# Minibinder variants against a Patescibacteria HIT domain protein

The target is a HIT domain-containing protein from the Patescibacteria group.

Target sequence: MENCIFCKIVKNQVHSLRVYEDEETIAFMELSPSAPGHVMVISKKHGKSIFDYEGKDLGVLMDTVSKVAKKQEKALNSDSITIGINHLEKKGVPHLHIHLIPRWENDKGGIIQSIVKNIPRQSREEIAEKIKKA

Starting binder sequence: SLEEEEKRLAAQLRALRGLFRNFMSKMRGMSPDEQRDFMASSEFQQIAGALQEAQQRRAEVRRRMAQ

Predicted complex (target, then binder):
């Protein structure tokens, strides 16, 4: 896609530090990392979110995530890895990217469930029923 | 060679400047608050960071070519 920086990285029109590549996916170093070894994994096919890919393509993408995470753990001896997607983020690059962020016990970061604090007033049962009926 | 690398970097800069111009053109209809949010976006940071990196690399290559 002409106005997508990640598509230009896929096409080698913009430089990237690639740590993994196959016919369908690429992993490269984040330019403004949250931690040592912060990597992004993307499909070579353009799509804005997980909604734009078939299940088979999502499976290939997650296979790459697994392979890259193993390489990060071996290379960096991190305590864990935070893996996440900012789904439909308004201000992110509009090409699905999965963050793989190596973690250390004292890296001053939190866990995924701590990035949002919006305590519900509705019962869990009511919300569960709404989701089931959607 | 340094000459081939310089040509690659020039092409990359052309692509990145196009992305940057397109991104910045979206701001012309925005309020000042919207512009601040837009400039803080991760998309802007990716484009601007890549542009800065490519500019620095090209300057370095051109210095070596002059030696």
């Amino acid at each position: 896609m002409e106005n997508c920086i990640f598509c230009k990285i896929v096409k080698n029109q913009v430089h990237s530090l690639r740590v993994y590549e196959d016919e369908e996916t690429i992993a490269f170093m984040e330019l403004s990392p949250s931690a040592p070894g912060h990597v992004m994994v993307i499909s070579k096919k353009h799509g804005k979110s997980i909604f734009d890919y078939e299940g088979k393509d999502l499976g290939v993408l997650m296979d790459t995530v697994s392979k890259v995470a193993k390489k990060q753990e071996k290379a960096l001896n991190s305590d864990s890895i935070t893996i996440g997607i900012n789904h439909l983020e308004k201000k992110g690059v509009p090409h699905l990217h999965i963050h793989l962020i190596p973690r250390w016990e004292n890296d001053k970061g939190g866990i995924i469930q701590s990035i949002v604090k919006n305590i519900p007033r509705q019962s869990r049962e009511e919300i569960a029923e709404k989701i089931k009926k959607a | 060679s340094l000459e081939e690398e310089e040509k690659r970097l020039a092409a990359q800069l052309r692509a990145l400047r196009g992305l940057f111009r397109n991104f910045m053109s979206k701001m012309r209809g925005m309020s000042p608050d919207e512009q601040r949010d837009f400039m803080a976006s991760s998309e802007f940071q990716q484009i601007a960071g890549a542009l800065q990196e490519a500019q620095q690399r090209r300057a370095e290559v051109r210095r070596r070519m002059a030696q």

Nothing here is measured experimentally; all structures and binding effects are computational predictions.

## Helix 1 and the start of helix 3

The first mutant has tyrosine in place of binder Glu43, and it is inferior by the score to the starting design, the initial baseline. Glu43, early in helix 3, forms a backbone hydrogen bond with target Lys91 and rests against target Val93. Tyrosine keeps both contacts and spreads onto target Gly92 and Pro94, while binder Ile47 loses touch with target Ile5. Covering more of this target loop is not enough to help.

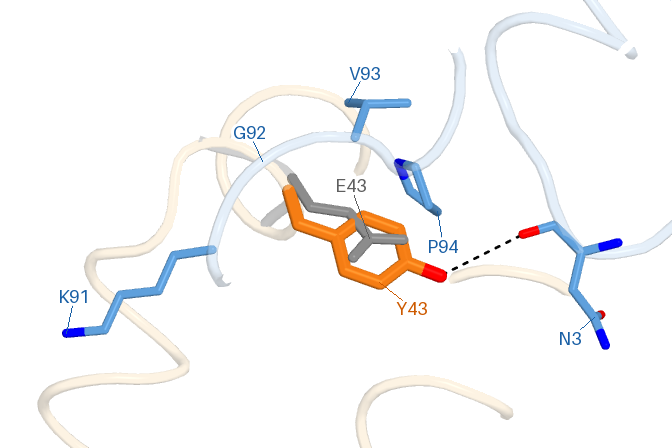
Tyrosine (orange) in place of binder Glu43 (gray), with target residues including Lys91, Gly92, Val93 and Pro94 in blue. These views use one predicted model apiece and draw its polar contacts as dashes; the text goes by what most predictions agree on, which may be fewer bonds.

Arginine in place of Ala15, in binder helix 1, has a strongly negative predicted effect. Alanine lies against target Lys8, whereas the mutant cannot be placed reliably on the target. A long, positive side chain could crowd or repel that lysine, though there is no dependable structure to confirm it.

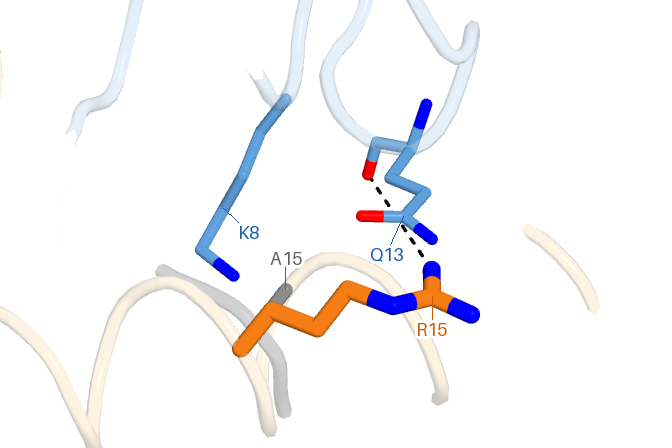
Arginine in place of binder Ala15, with target Lys8 and Gln13.

With isoleucine in place of Glu43, the binder is inferior to the baseline by the score. The backbone bond to target Lys91 survives, and packing extends from target Val93 to Lys91 and Gly92. Binder Gln12 also gains contact with target Gln13. These gains do not explain the decline; possibly an acidic side chain suits the neighborhood of the lysine better than a hydrophobic one.

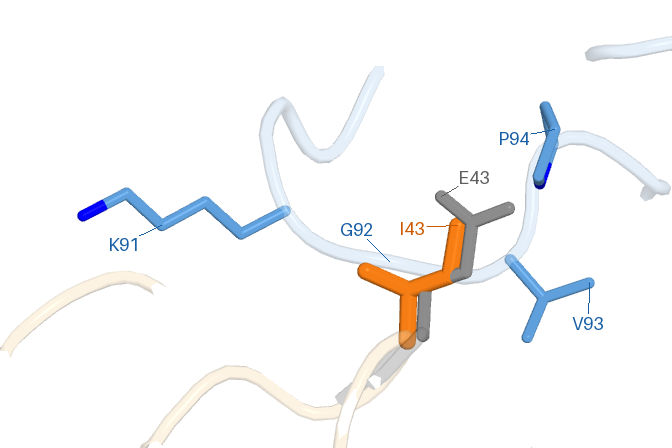
Isoleucine in place of binder Glu43, beside target Lys91, Gly92, Val93 and Pro94.

The next mutant combines histidine in place of binder Leu19 with threonine in place of Ala50, and it is far inferior by the score. In the baseline, Leu19 of helix 1 sits against target Asn3, Ile5 and Lys8, while Ala50 of helix 3 grazes target Ile5, Val14 and Leu31. The mutant has no reliably modelled binding arrangement. Both substitutions add polarity near hydrophobic target residues, and either could be responsible.

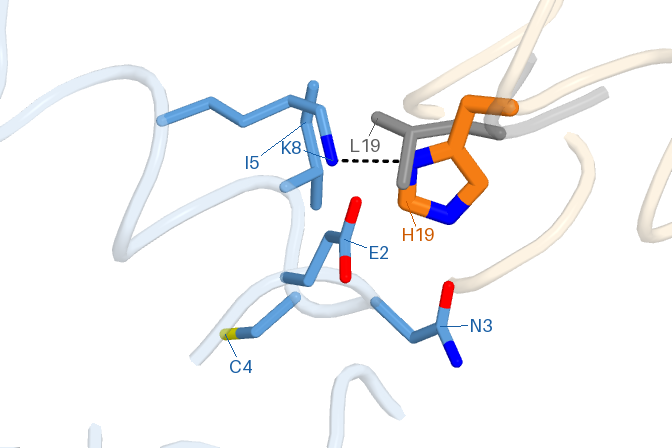
Histidine in place of binder Leu19, with target residues including Asn3, Ile5 and Lys8.

Glycine in place of binder Ser41, together with leucine in place of Glu43, leaves the score about level, so the baseline stays. Packing between loop position 41 and target Lys91 becomes marginal. Leucine keeps the backbone bond to that lysine and contacts target Gly92 as well as Val93. Binder Ser42 loses its side-chain hydrogen bond to target Lys91, and binder Ile47 leaves target Ile5. The substitutions may each be neutral, or they may cancel.

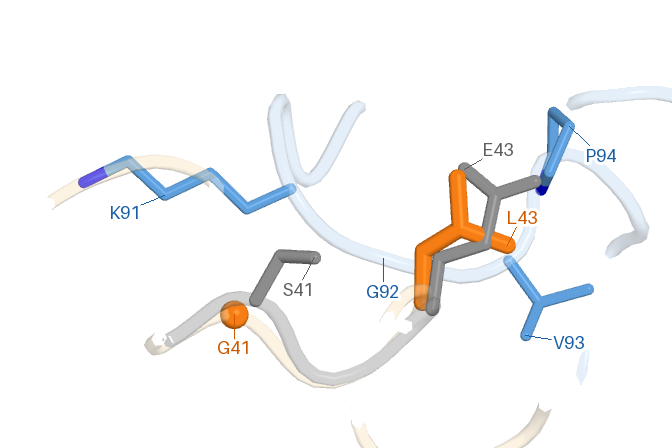
Leucine in place of binder Glu43 and glycine in place of Ser41, with the target loop from Lys91 to Pro94.

For glutamate in place of Gln12, in binder helix 1, the predicted effect is positive, and this mutant becomes the baseline. Both residues lie against target Val14 and His15 and hydrogen bond to the backbone of His15. Since the contacts are unchanged and the shapes similar, the benefit may come from the negative charge, perhaps because a carboxylate is a stronger hydrogen bond acceptor.

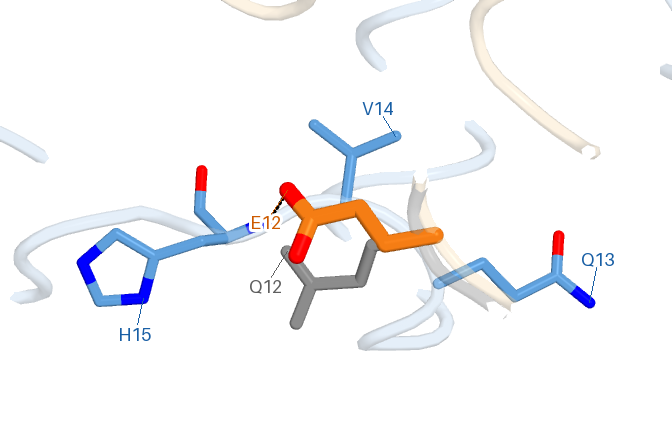
Glutamate in place of binder Gln12, with target Gln13, Val14 and His15.

Valine in place of binder Ala15 is superior by the score and is carried forward. It retains alanine's contact with target Lys8 and also reaches target Gln13. Taken with the arginine result, this suggests room for a compact, uncharged side chain that can rest against the hydrocarbon part of the lysine.

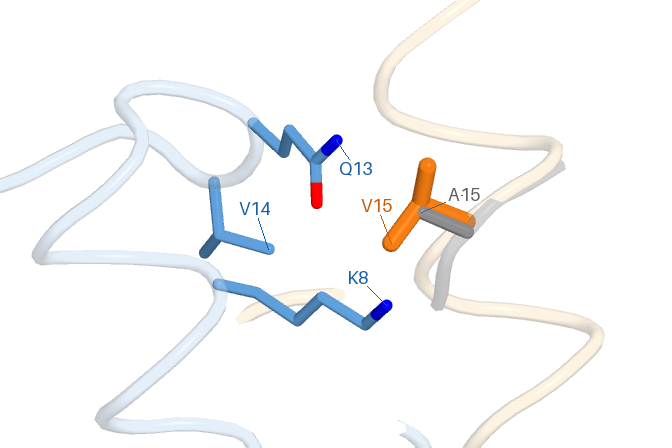
Valine in place of binder Ala15, with target Lys8, Gln13 and Val14.

## Around the junction of helices 2 and 3

A mutant with valine in place of binder Ser42 and glutamine in place of Ile47 has a negative predicted effect. In the current baseline, Ser42 hydrogen bonds to target Glu89 and to the backbone of target Lys91. Valine, which has no hydroxyl, keeps only the backbone-to-backbone bond. Glutamine still meets target Ile5, but offers that hydrophobic residue a polar partner. Elsewhere, binder Gln46 loses its hydrogen bond to target Glu30, and binder Glu43 gains contact with target Pro94. The lost bonds are a plausible cost, though neither substitution is tested alone.

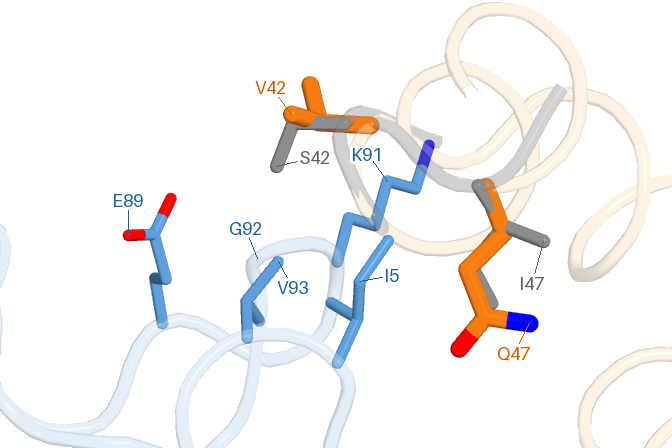
Valine in place of binder Ser42 and glutamine in place of Ile47, with target residues including Ile5, Glu89 and Lys91.

Isoleucine in place of binder Leu9, paired with glycine in place of Ser41, is superior by the score, and both enter the baseline. Position 9, in helix 1, has no persistent target contact before or after. Glycine only brushes target Lys91, where serine packs against it, and binder Ser42 loses its side-chain bond to that residue's backbone. The contacts do not account for the improvement. Glycine may ease the turn between the helices, but its share is unresolved.

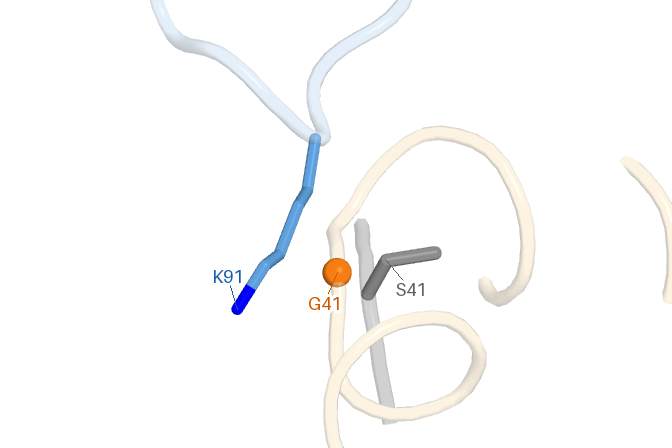
Glycine in place of binder Ser41, with target Lys91.

With methionine in place of binder Phe38 and phenylalanine in place of Gln46, the predicted effect is positive, and both are kept. Met38, in helix 2, settles against target Lys91, which Phe38 hardly reaches. Gln46, in helix 3, contacts target Ile5, Phe6 and Val93 and hydrogen bonds to target Glu30. Phe46 instead lies among target Ile5, Phe6, Ile9, Leu31 and Met40. Meanwhile, binder Val15 loses contact with target Gln13. An aromatic ring in this hydrophobic patch plausibly repays the lost hydrogen bond, although the gain belongs to the pair.

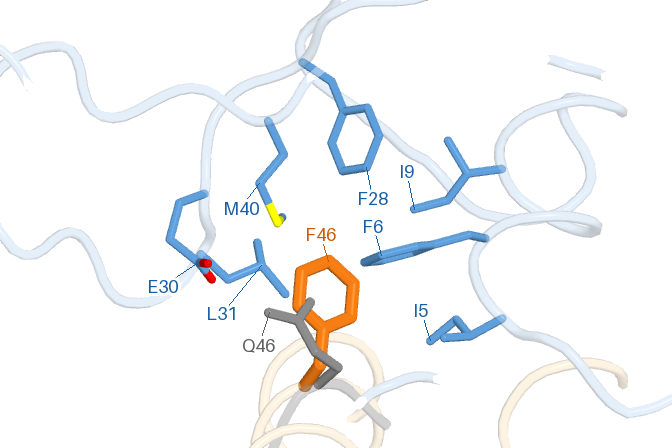
Phenylalanine in place of binder Gln46, with target residues including Ile5, Phe6, Ile9, Glu30, Leu31 and Met40.

## Along helices 1 and 3

Tyrosine in place of both Glu12 and Asn22, in binder helix 1, gives a mutant that is far inferior by the score. Tyr12 preserves the packing against target Val14 and His15 and the bond to the latter's backbone, and Tyr22 still meets target Asn3. Farther away, binder Ser42, Ile47 and Arg57 lose their respective contacts with target Glu89, Ile5 and His15, while binder Phe46 gains target Phe28. One or both bulky rings may shift how the binder sits, and the charge at position 12 is also gone.

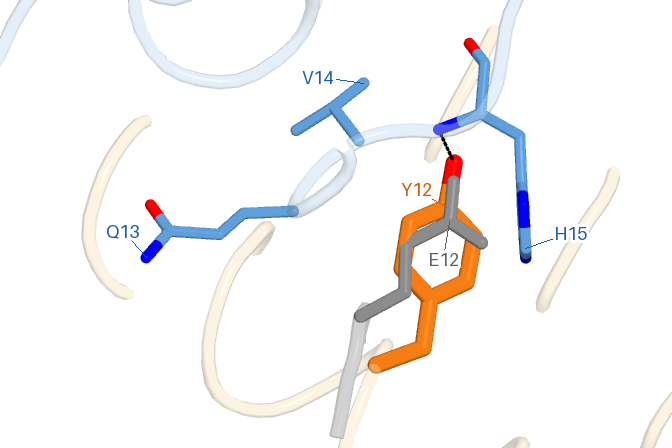
Tyrosine in place of binder Glu12, with target Gln13, Val14 and His15.

Isoleucine in place of binder Glu43, now on the current baseline, has a negative predicted effect. It holds the backbone bond to target Lys91 and the contacts with target Gly92 and Val93, and adds packing against the lysine. However, binder Asn22 separates from target Asn3, as does binder Ile47 from target Ile5. Glutamate thus outranks isoleucine here in two different backgrounds.

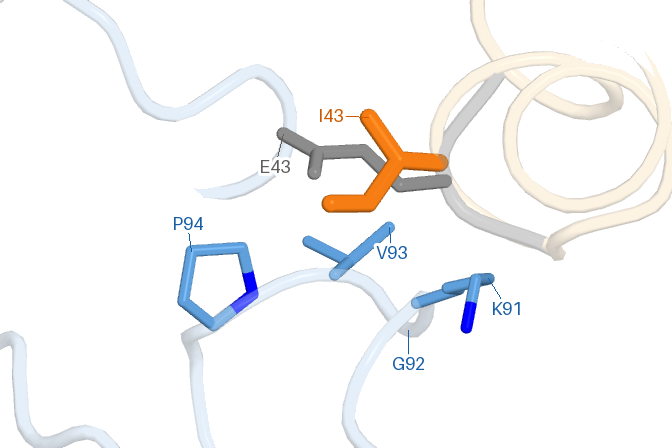
Isoleucine in place of binder Glu43, with the target loop from Lys91 to Pro94.

The predicted effect of tryptophan in place of Glu53, in binder helix 3, is about neutral, and the substitution is not kept. Glutamate only skims target Leu31, whereas tryptophan lies across target His15, Leu17 and Leu31. Binder Phe46 also reaches target Phe28. The contacts do not show why this broader packing earns nothing; losing a charged, helix-friendly residue may offset it.

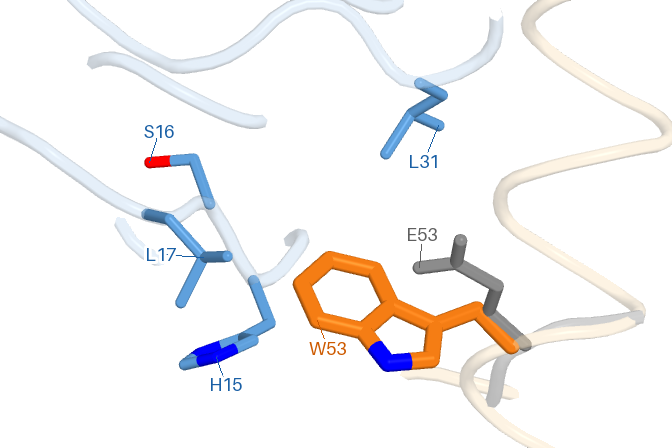
Tryptophan in place of binder Glu53, with target His15, Ser16, Leu17 and Leu31.

A mutant carrying isoleucine in place of binder Glu12 and asparagine in place of Arg57 is inferior by the score. In the baseline, both residues meet target His15, one from helix 1 and the other from helix 3. Isoleucine retains only the packing against target Val14, and its side chain cannot hydrogen bond. The shorter asparagine makes no lasting target contact. Releasing the histidine from both helices is a likely cause, though the cost cannot be divided between the substitutions.

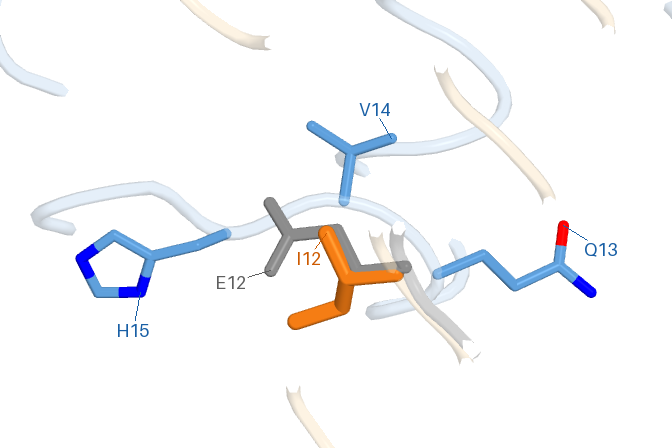
Isoleucine in place of binder Glu12, with target Gln13, Val14 and His15.

When isoleucine in place of binder Glu43 is combined with tryptophan in place of Arg57, the predicted effect is strongly negative. Ile43 again keeps glutamate's contacts and adds packing against target Lys91. Tryptophan loses arginine's contact with target His15 and finds no stable substitute. Binder Ile47 leaves target Ile5, and binder Phe46 picks up target Phe28. The decline exceeds that for Ile43 alone, suggesting that the substitution at position 57 adds a cost of its own.

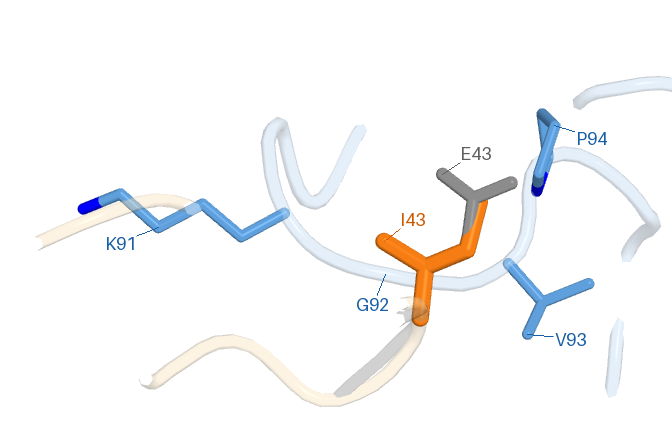
Isoleucine in place of binder Glu43, shown with target Lys91, Gly92, Val93 and Pro94.

Threonine in place of binder Val15 is roughly equivalent by the score, so valine stays. Both side chains rest against target Lys8. They are branched and similar in size, which suggests that compact shape matters more here than a purely hydrophobic surface.

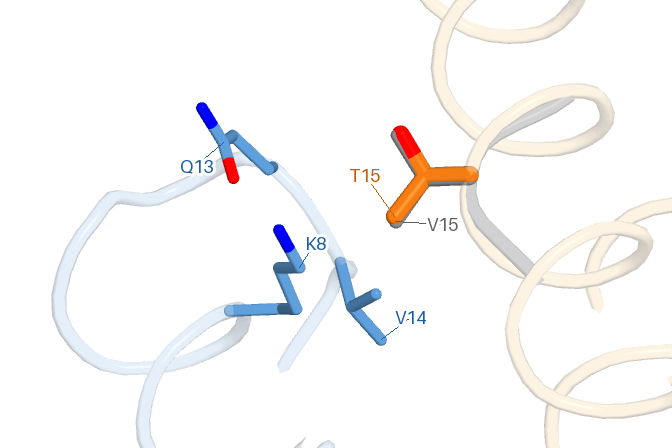
Threonine in place of binder Val15, with target Lys8, Gln13 and Val14.

Methionine in place of Ser42, at the start of binder helix 3, makes no appreciable difference to the score and is not adopted. The hydrogen bond to target Glu89 disappears, while the backbone bond to target Lys91 remains. The longer side chain reaches target Phe6, Met40, Gly92, Val93 and His97. This packing may compensate for the missing hydroxyl in a way that the shorter valine could not.

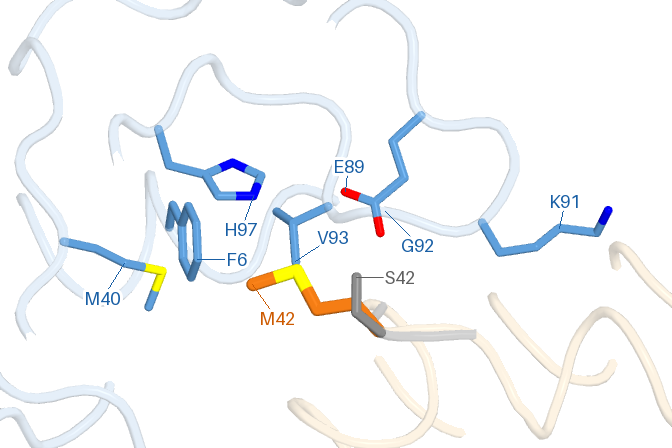
Methionine in place of binder Ser42, with target residues including Phe6, Met40, Glu89, Lys91 and His97.

## The whole interface

The best design overall carries Ile9, Glu12, Val15, Met38, Gly41 and Phe46. It is far superior to the starting binder by the score, and its interface is predicted with confidence.

Final binder sequence: SLEEEEKRIAAELRVLRGLFRNFMSKMRGMSPDEQRDMMAGSEFQFIAGALQEAQQRRAEVRRRMAQ

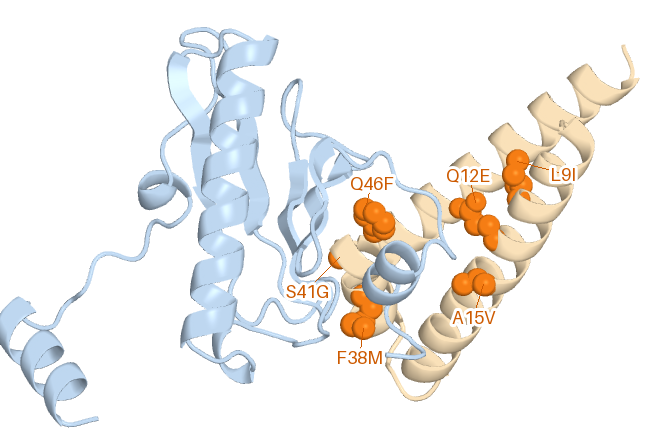
The final complex, with the target in pale blue, the binder in pale orange and side chains that differ from the start as orange spheres.

The predictions favor a binder that covers the hydrophobic patch around target Ile5 with nonpolar side chains. Binder Leu19, Phe46 and Ile47 do this, although each is varied only alongside another position. In helix 1, the clearest preferences are glutamate at position 12, bonded to the backbone of target His15, and a compact residue such as valine or threonine at position 15, against target Lys8. Keeping binder Arg57 beside target His15 also appears favorable.

At target Lys91, the favored designs make backbone hydrogen bonds from binder positions 42 and 43, with binder Asp37 and Met38 alongside in the best design. Position 42 accepts either serine's hydrogen bonding or methionine's reach, while position 43 favors glutamate over isoleucine or tyrosine.

The predictions argue against arginine at binder position 15, tyrosines together at 12 and 22, and the more polar pairing of His19 with Thr50. Extra contact alone does not ensure better predicted binding, so a larger side chain is best judged by what happens across the whole interface.